# Antibody mutations at the surface of a bacterial dihydrofolate reductase

The target was a bacterial dihydrofolate reductase, the enzyme that reduces dihydrofolate to tetrahydrofolate. The site comprised two helical segments, neighbouring loops and the end of a strand, and it mixed charged side chains with hydrophobic ones. The binder was an antibody Fv with heavy (HC) and light (LC) chains.

Target sequence: MKISLVVAMADNRVIGKDNKMPWHLPDELQYFKKITLGKPIVMGRRTFESIGRPLPGRKNIVLSRRTDRSENQDSQVVWVSGVQQAIAAAGPVEELMIIGGGKIYEKFLPLADRLYVTKIELNVEGDTYFPDYHQVADWQEIERQNFAADERNSHNFSTLIFDRVS

Starting design: VH: QVQLQQSGDDLVKPGASVKLSCKASGYTFTDSWMDWIKQRPGQGLEWIGRIITYSGNTYYNEIFKGKATLTVDISSSTAYIQLSSLSSEDSAVYFCARYNVESLNDVYWGQGTSVTVSS VL: DIQMTQSPASLSASVGETVTITCRTSGDVLEVLAWYQQKQGKSPQLLVYNADNLADGVPSRFSGSGSVTQYTLKISSLQPEDFGNYYCQHLFGQPFTFGGGTKVEIK

Structure prediction before any mutation:
């Protein structure tokens, strides 16, 4: 099973401010949908709260330290308390997609086989950051696509795929 | 069996504040989230914000920041909205709505509370 | 923020007709979109969630469809109890905004 991180970041690895992404790029969201649809996704509780509902067409796995949640056999969300429980909850799949936030990225980055990185040409202040992944492992870029700003997308951005080499 | 019982209608003076309540029953209060929605007479629905009942964390529509304050009292299973510096544009029906975080088809609305700001 | 453009603002139809209401979003909402019915003086009631799933107890004459930025509620063979107001709401990323509403009137 491949463990993949999916992230969109601005300059200096900013991924959020005040529980929001500090940009609006419809074509980046289309890419996110394309690469995650039909795959299990893992997120932290704050990311789930920010998204607002379980994402359709994907198995939603949420890490939470909360211990007093009522049993619900009909739940559309798989609640887990740690990395190994999240991996087990994914089941027999080819790829597990880690969608954040920052603490969840930190937990999974040492185990990651692939990174789906969207780099947005934007200098913005933030309070949430993606880890410095070059410090954690050696990565080989296997795909890059560049997108210019247009009427719908206010900033240039690139989508990159990295595979772990070490 | 889910019920959201909202506080009674209010008539208030301009510049005052009002605090509306939404008492929940029939489910574990801390397992769901609570939203507040405004509807002016003859107008559409406006999302005000969300409170995470377990933690008290809040998310606001930007146009309601400074106007609305969302709180909860877990011990009484009650959510509150406080509206400050009332004006005629705040005259509306205010709904609470429970979002089940684990079920995609489970949204339950309170009966609404009418606030009238008299000049 | 995602703007929601709902059309038409009102329509008149006879019992037995089929009507279509559209909701356009200013950005992709990943099909996390709901439709509500609101009768005069009542709370909204959920009809459709995640663009195309009927809520429990909703008659099969209601159907939702769409993706990305364009979504449709269809009411086949209108019944007298279907006249009222209809709203879309996106539920992907705050703020969770509503469409402007559609009033469906008899005749």
């Amino acid at each position: 099973m491949k463990i993949s991180l999916v992230v969109a970041m601005a300059d200096n690895r900013v991924i959020g401010k005040d529980n929001k992404m500090p940009w609006h790029l419809p074509d980046e969201l289309q890419y996110f949908k394309k690469i995650t649809l039909g795959k299990p996704i893992v997120m932290g509780r704050r990311t789930f709260e920010s998204i607002g509902r379980p994402l359709p067409g994907r198995k939603n796995i949420v890490l939470s330290r909360r211990t007093d949640r009522s049993e619900n056999q009909d739940s559309q969300v798989v609640w887990v308390s740690g990395v190994q429980q999240a991996i087990a909850a994914a089941g027999p799949v080819e790829e597990l997609m880690i969608i954040g936030g920052g603490k969840i990225y930190e937990k999974f980055l040492p185990l990651a086989d692939r990174l789906y990185v969207t780099k947005i040409e934007l200098n913005v202040e933030g309070d949430t950051y993606f880890p410095d992944y070059h410090q954690v492992a050696d990565w080989q870029e296997i795909e890059r696509q560049n997108f210019a700003a247009d009427e719908r997308n206010s900033h240039n951005f690139s989508t990159l795929i990295f595979d772990r080499v070490s | 069996q889910v019920q959201l019982q909202q506080s009674g209608d209010d008539l208030v003076k301009p510049g005052a504040s009002v605090k509306l309540s939404c008492k929940a029953s029939g489910y574990t209060f801390t397992d769901s989230w609570m939203d507040w929605i405004k509807q002016r007479p003859g107008q559409g629905l406006e999302w005000i914000g969300r409170i995470i009942t377990y933690s008290g964390n809040t998310y606001y529509n930007e146009i309601f920041k400074g106007k609305a304050t969302l709180t909860v009292d877990i011990s009484s299973s009650t959510a509150y909205i406080q509206l400050s510096s009332l004006s005629s544009e705040d005259s509306a029906v205010y709904f609470c709505a429970r979002y089940n975080v684990e079920s995609l088809n489970d949204v339950y609305w309170g009966q609404g509370t009418s606030v009238t700001v008299s000049s | 923020d995602i703007q929601m453009t709902q059309s038409p603002a009102s329509l008149s139809a006879s019992v037995g007709e089929t009507v279509t209401i559209t909701c356009r979003t200013s950005g992709d909402v990943l099909e996390v979109l709901a439709w509500y019915q609101q009768k005069q003086g009542k709370s909204p009631q959920l009809l459709v969630y995640n663009a195309d799933n009927l809520a429990d107890g909703v008659p099969s004459r209601f159907s939702g469809s769409g993706s990305v930025t364009q979504y449709t509620l269809k009411i086949s063979s209108l019944q007298p109890e279907d006249f009222g107001n209809y709203y879309c709401q996106h539920l992907f990323g705050q703020p969770f905004t509503f469409g402007g509403g559609t009033k469906v009137e008899i005749k």

All structures and mutational effects described here were computed, not measured. Numbering is sequential along each chain and follows no antibody convention. Binder residues carry HC or LC, while unprefixed residues belong to the target. Each round mutated the incumbent, the best design up to that point, and was compared with it.

## Round 1: LC E31K and N50S

With LC E31K in CDR-L1 and LC N50S in CDR-L2, predicted binding was far weaker. LC E31 had formed a salt bridge with K33, and LC N50 had rested against P56. The variant could not be placed reliably on the target, so its contacts were unknown. Repulsion between the new lysine and K33 was a plausible cause, although the two mutations were not separated. The starting design remained the incumbent.

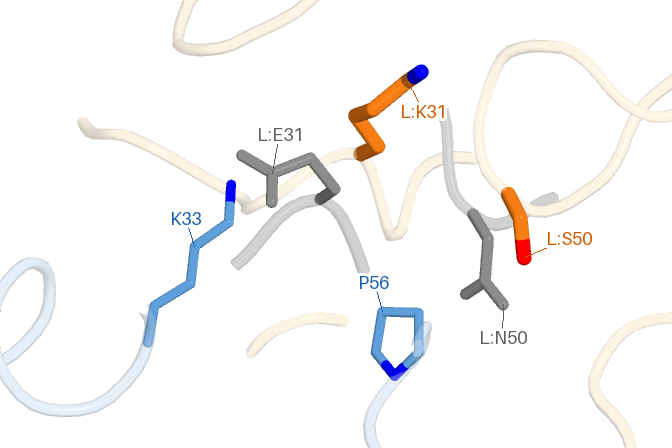
LC E31K and N50S beside K33 and P56, with old side chains in gray, new ones in orange and target residues in blue. Throughout, dashed lines are the polar contacts of just the one model drawn; a bond that most other predictions lack is treated as absent in the text.

## Round 2: HC N57S

HC N57S, in CDR-H2, left predicted binding essentially unchanged. The asparagine had only grazed E49, and the serine made no lasting contact. Exchanging small polar residues at the rim apparently mattered little, and the mutation was not kept.

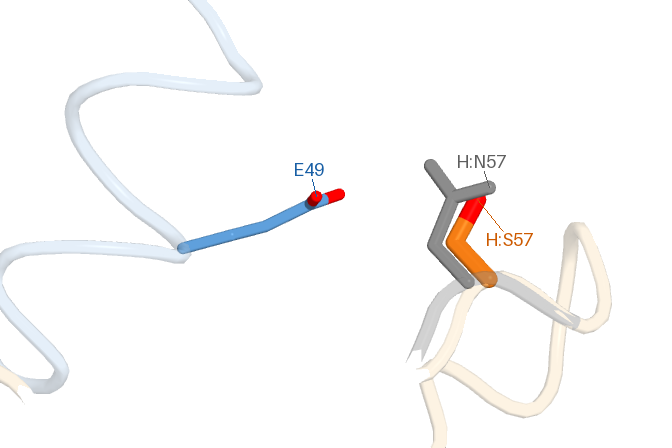
HC N57S near E49.

## Round 3: HC Y54K

The CDR-H2 mutation HC Y54K was predicted to impair binding. The tyrosine had lain against R66. The lysine preserved that contact and gained a salt bridge with D68, but it brought a positive charge close to the arginine. Hydrogen bonds from HC T30 to R66 and from HC T28 to S70 also disappeared. These costs seemed to outweigh the new ion pair, and the incumbent stood.

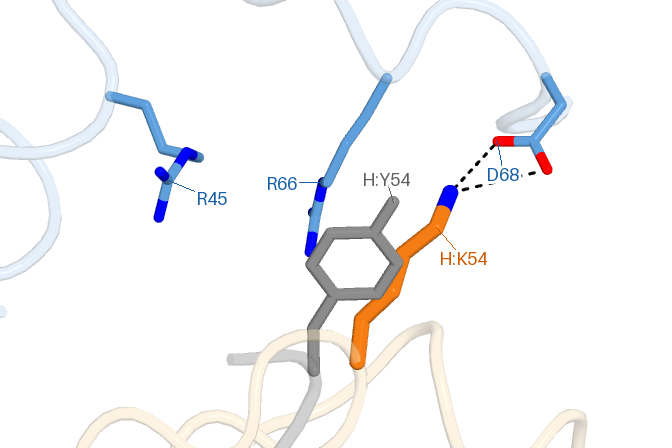
HC Y54K among R45, R66 and D68.

## Round 4: LC L91E

LC L91E, in CDR-L3, produced a better predicted binder. The leucine had offered R53 only nonpolar contact, whereas the glutamate both lay against it and formed a salt bridge. Pairing the arginine's charge while preserving packing probably explained the gain. Nearby, LC Q94 acquired a backbone hydrogen bond with S50 and LC F96 reached I51, although HC T28 lost its bond to S70 and HC E102 its packing with W79. This variant became the incumbent.

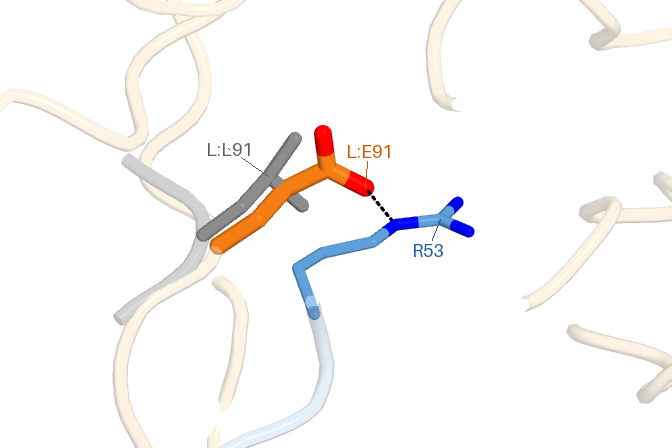
LC L91E beside R53.

## Round 5: HC Y54R

The design carrying HC Y54R in CDR-H2 ranked far lower. Where the tyrosine had leaned on R66, the arginine approached the positive charges of both R45 and R66. It formed a salt bridge with D68, but R66 lost its hydrogen bonds with HC T30 and its salt bridge with HC D31. Together with round 3, this suggested that a cation here disturbed the network around R66. The mutation was discarded.

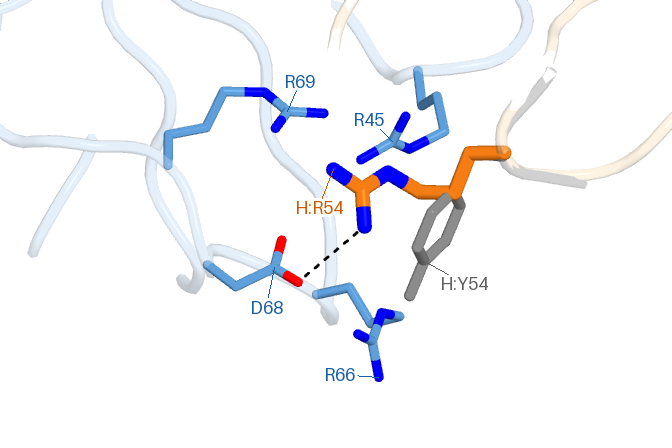
HC Y54R with R45, R66, D68 and R69.

## Round 6: HC W33V and V101M, LC Q94N

Combining HC W33V in CDR-H1, HC V101M in CDR-H3 and LC Q94N in CDR-L3 made no appreciable difference to the ranking. The tryptophan had covered F48, E49 and G52, none of which its replacement held. The methionine, succeeding a valine with only marginal contacts, took over those same residues, which suggested that either loop could supply the hydrophobic cover. LC N94 preserved the backbone hydrogen bond with S50, as might be expected of an interaction that needs no side chain. The incumbent was retained.

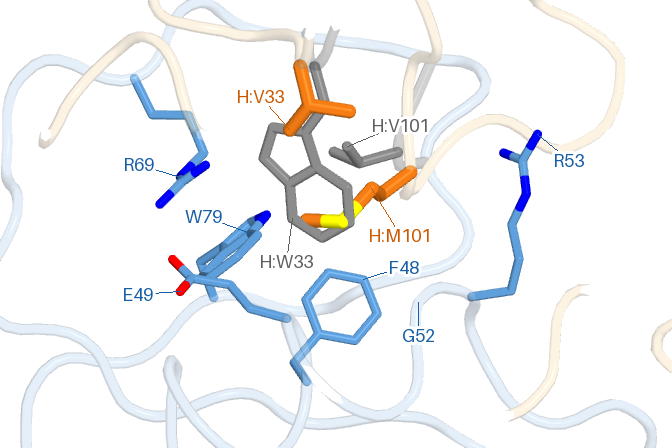
HC W33V and V101M with F48, E49, G52 and neighbouring target residues.

## Round 7: HC W33F and E102N

The pairing of HC W33F in CDR-H1 with HC E102N in CDR-H3 was expected to be a weaker binder. The smaller ring still met F48 and E49 but no longer reached G52. The asparagine hydrogen-bonded with S75 and W79 but gave up the glutamate's salt bridge with R69. Farther away, salt bridges from LC D28 to K33 and from LC D1 to K20 were lost. This round alone could not apportion the decline, and the pair was not adopted.

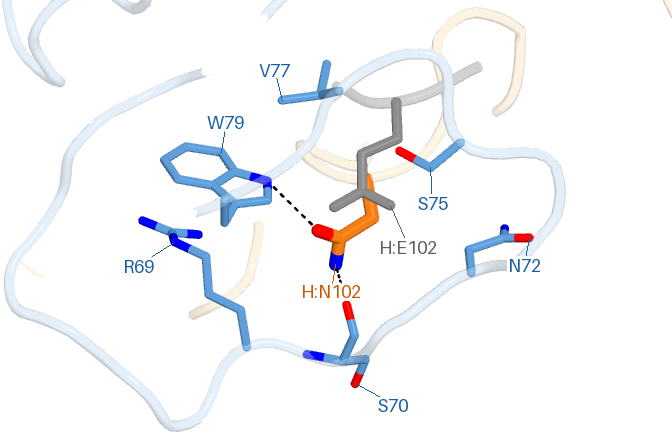
HC E102N near R69, S75, V77 and W79.

## Round 8: HC E102N and L104N

Two CDR-H3 mutations, HC E102N and L104N, were together predicted to improve binding. HC N102 again lacked the salt bridge with R69, but it kept hydrogen bonds to S75 and W79 and paired backbone to backbone with Q76. HC L104 had made nonpolar contact with R53 and P54; the asparagine stayed against R53 and hydrogen-bonded to the P54 backbone.

Neutral amides thus appeared to suit these polar surfaces. Because HC E102N had also featured in round 7, the contrasting outcomes pointed to its partner mutations, though none was tested alone. Both asparagines passed into the new incumbent.

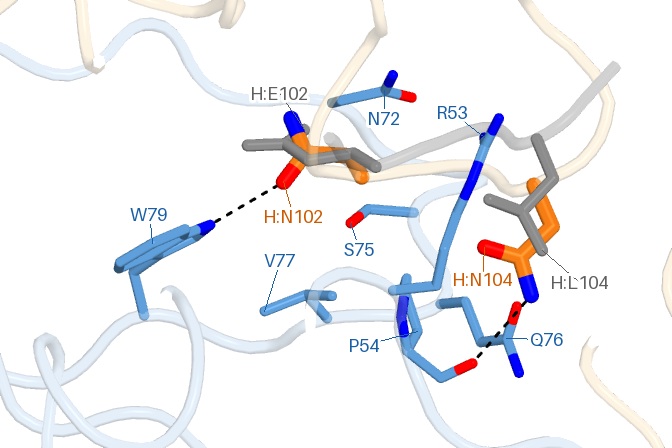
HC E102N and L104N with R53, P54, S75, Q76 and W79.

## Round 9: HC R50Q, N102R and S103Q

Predicted binding was weaker with HC R50Q in CDR-H2 and HC N102R and S103Q in CDR-H3. HC Q50 removed a positive charge near R53 but surrendered a hydrogen bond to the G52 backbone. HC R102 lost the asparagine's hydrogen bonds to S75 and W79 and placed its charge beside R69. HC Q103 bonded to the D74 backbone, where the serine had merely brushed R53, and HC D35 gained a salt bridge with R53. The lost bonds and new repulsion may have outweighed these additions, and none of the three mutations was kept.

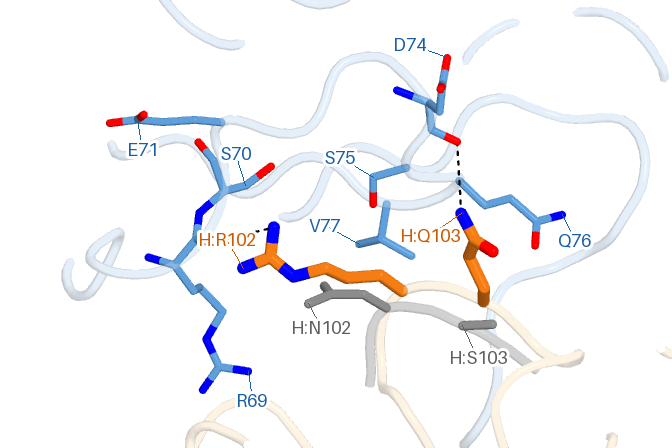
HC N102R and S103Q near R69, D74, S75 and Q76.

## Round 10: HC Y99S and S103T, LC Q94F

The variant with HC Y99S and S103T in CDR-H3 and LC Q94F in CDR-L3 ranked higher. HC S99 replaced the tyrosine's packing against R53 with a hydrogen bond, while HC T103, like the serine before it, made only glancing contacts. LC F94 laid its ring over S50 and G52, a patch the glutamine had scarcely engaged. Meanwhile HC Y54 shifted from R66 to R45 and E49, taking over from HC Y59 as a hydrogen-bond partner of E49.

Another polar partner for R53 and a flat ring over small residues were both plausible contributors. All three mutations were carried forward in the new incumbent.

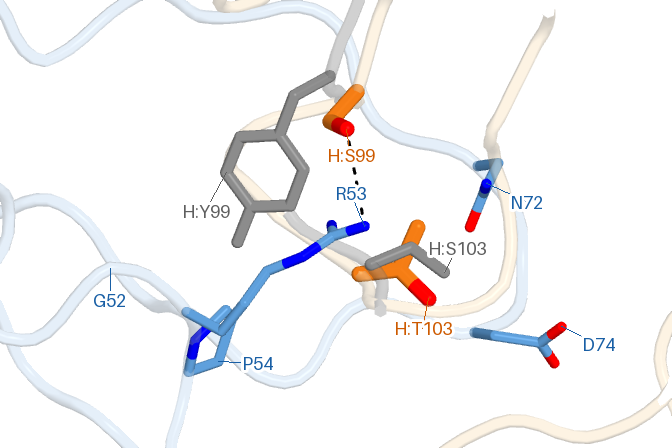
HC Y99S and S103T with R53, P54, N72 and D74.

## Round 11: HC N102S and LC F94Y

HC N102S in CDR-H3, with LC F94Y in CDR-L3, gave a comparable predicted binder. The serine lost the asparagine's bond to the S70 backbone but maintained those with Q76 and W79. The tyrosine covered S50 and G52 as the phenylalanine had, and added a hydrogen bond to the E49 backbone. Both residues seemed to fill their predecessors' roles, and the incumbent was unchanged.

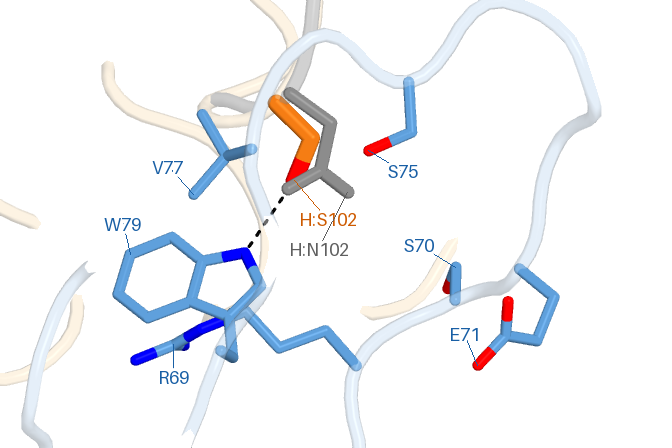
HC N102S near S70, S75, V77 and W79.

## Round 12: LC D28E and F96L

The ranking held roughly level with LC D28E in CDR-L1 and LC F96L in CDR-L3. The longer acid kept the salt bridge with K33 and added packing against L29 and K33. The leucine lost the phenylalanine's contact with G52, and LC F92 withdrew from I51. These changes were either minor or mutually offsetting, and the pair was set aside.

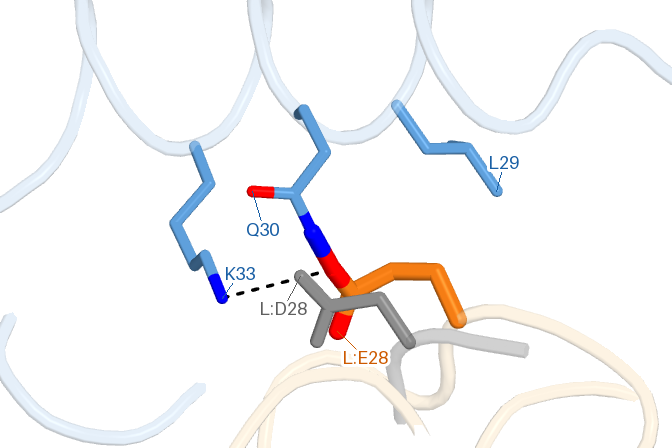
LC D28E beside L29, Q30 and K33.

## Round 13: HC N104E and LC L30W

HC N104E in CDR-H3 and LC L30W in CDR-L1 yielded a poorer predicted binder. Despite its charge, the glutamate formed no salt bridge with R53; it only touched P54 and forfeited the asparagine's hydrogen bonds to both. The tryptophan retained the leucine's contacts with F32, K33 and L55 but exchanged L29 for R58. HC Y54 also moved from E49 back to R66. The lost hydrogen bonds offered one explanation and the ring's bulk another. The incumbent remained in place.

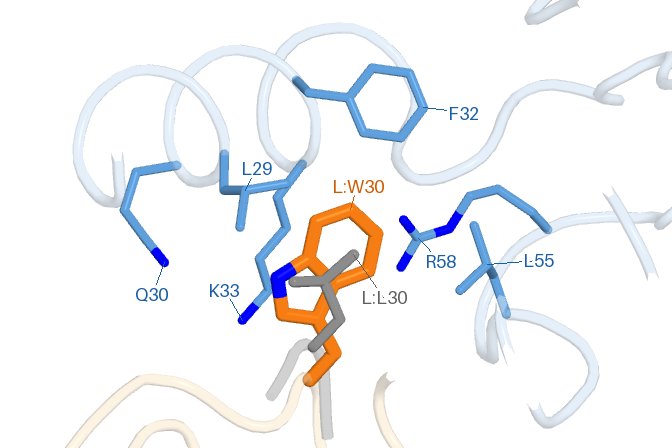
LC L30W among L29, F32, K33, L55 and R58.

## Round 14: HC I52K and Y59D

Predicted binding was about the same after HC I52K and Y59D, both in CDR-H2. The lysine lay against E49 as the isoleucine had, without forming a salt bridge. The aspartate gave up the tyrosine's contact with S50, and HC W33 parted from E49. The contacts did not explain why these losses were tolerated. Neither mutation was adopted.

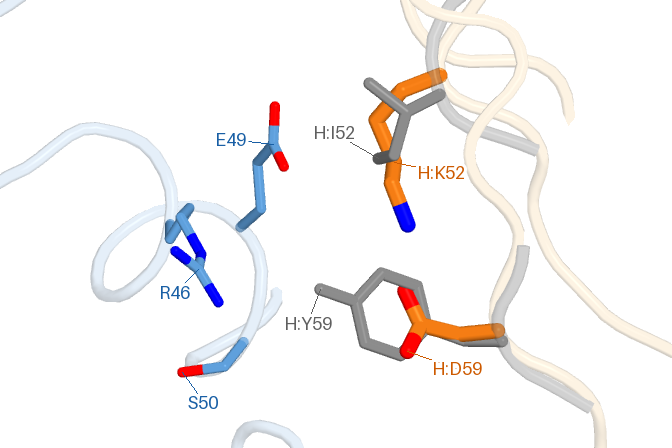
HC I52K and Y59D near R46, E49 and S50.

## The resulting design

The best design overall came from round 10 and carried HC Y99S, E102N, S103T and L104N with LC L91E and Q94F. Its interface was modelled with confidence, and it was expected to be a much stronger binder than the starting design.

Final design: VH: QVQLQQSGDDLVKPGASVKLSCKASGYTFTDSWMDWIKQRPGQGLEWIGRIITYSGNTYYNEIFKGKATLTVDISSSTAYIQLSSLSSEDSAVYFCARSNVNTNNDVYWGQGTSVTVSS VL: DIQMTQSPASLSASVGETVTITCRTSGDVLEVLAWYQQKQGKSPQLLVYNADNLADGVPSRFSGSGSVTQYTLKISSLQPEDFGNYYCQHEFGFPFTFGGGTKVEIK

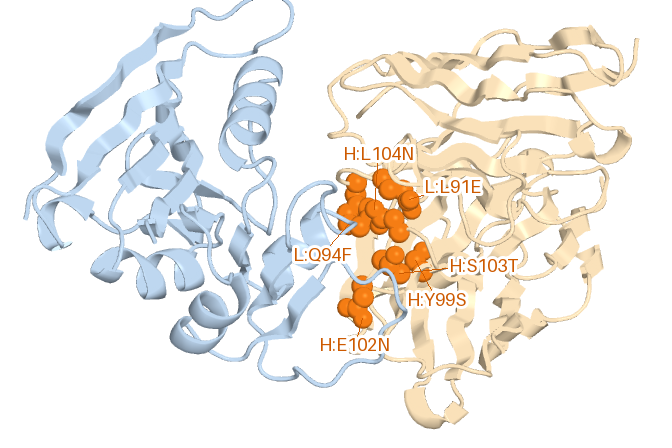
The final complex, with the target in pale blue, the binder in pale orange and side chains that differ from the start as orange spheres.

## What the predictions favored at this site

The predictions favored surrounding R53 with complementary polar groups: an acid at LC 91, the only gain traced to a single mutation, and neutral hydrogen-bonding residues at HC 99 and HC 104. At HC 102, a small polar side chain able to reach W79 sufficed without a salt bridge to R69. The best design also kept acids at LC 28 and LC 31 for K33, and at HC 31 for R66.

Hydrophobic contact came from LC L30 and LC F92 around L29 and L55, from an aromatic ring at LC 94 over S50 and G52, and from HC W33 over F48, a role that methionine at HC 101 appeared able to assume. HC 52, HC 57 and HC 59 seemed tolerant of the changes tried.

The clearest feature to avoid was positive charge near the target's basic residues. Tyrosine was preferred to both lysine and arginine at HC 54, and variants with a cation at LC 31 or HC 102 also ranked lower, though they carried other mutations. An added acid was no guarantee of improvement either: near R53, the predictions favored glutamate where it actually formed the salt bridge, and not where it replaced existing hydrogen bonds.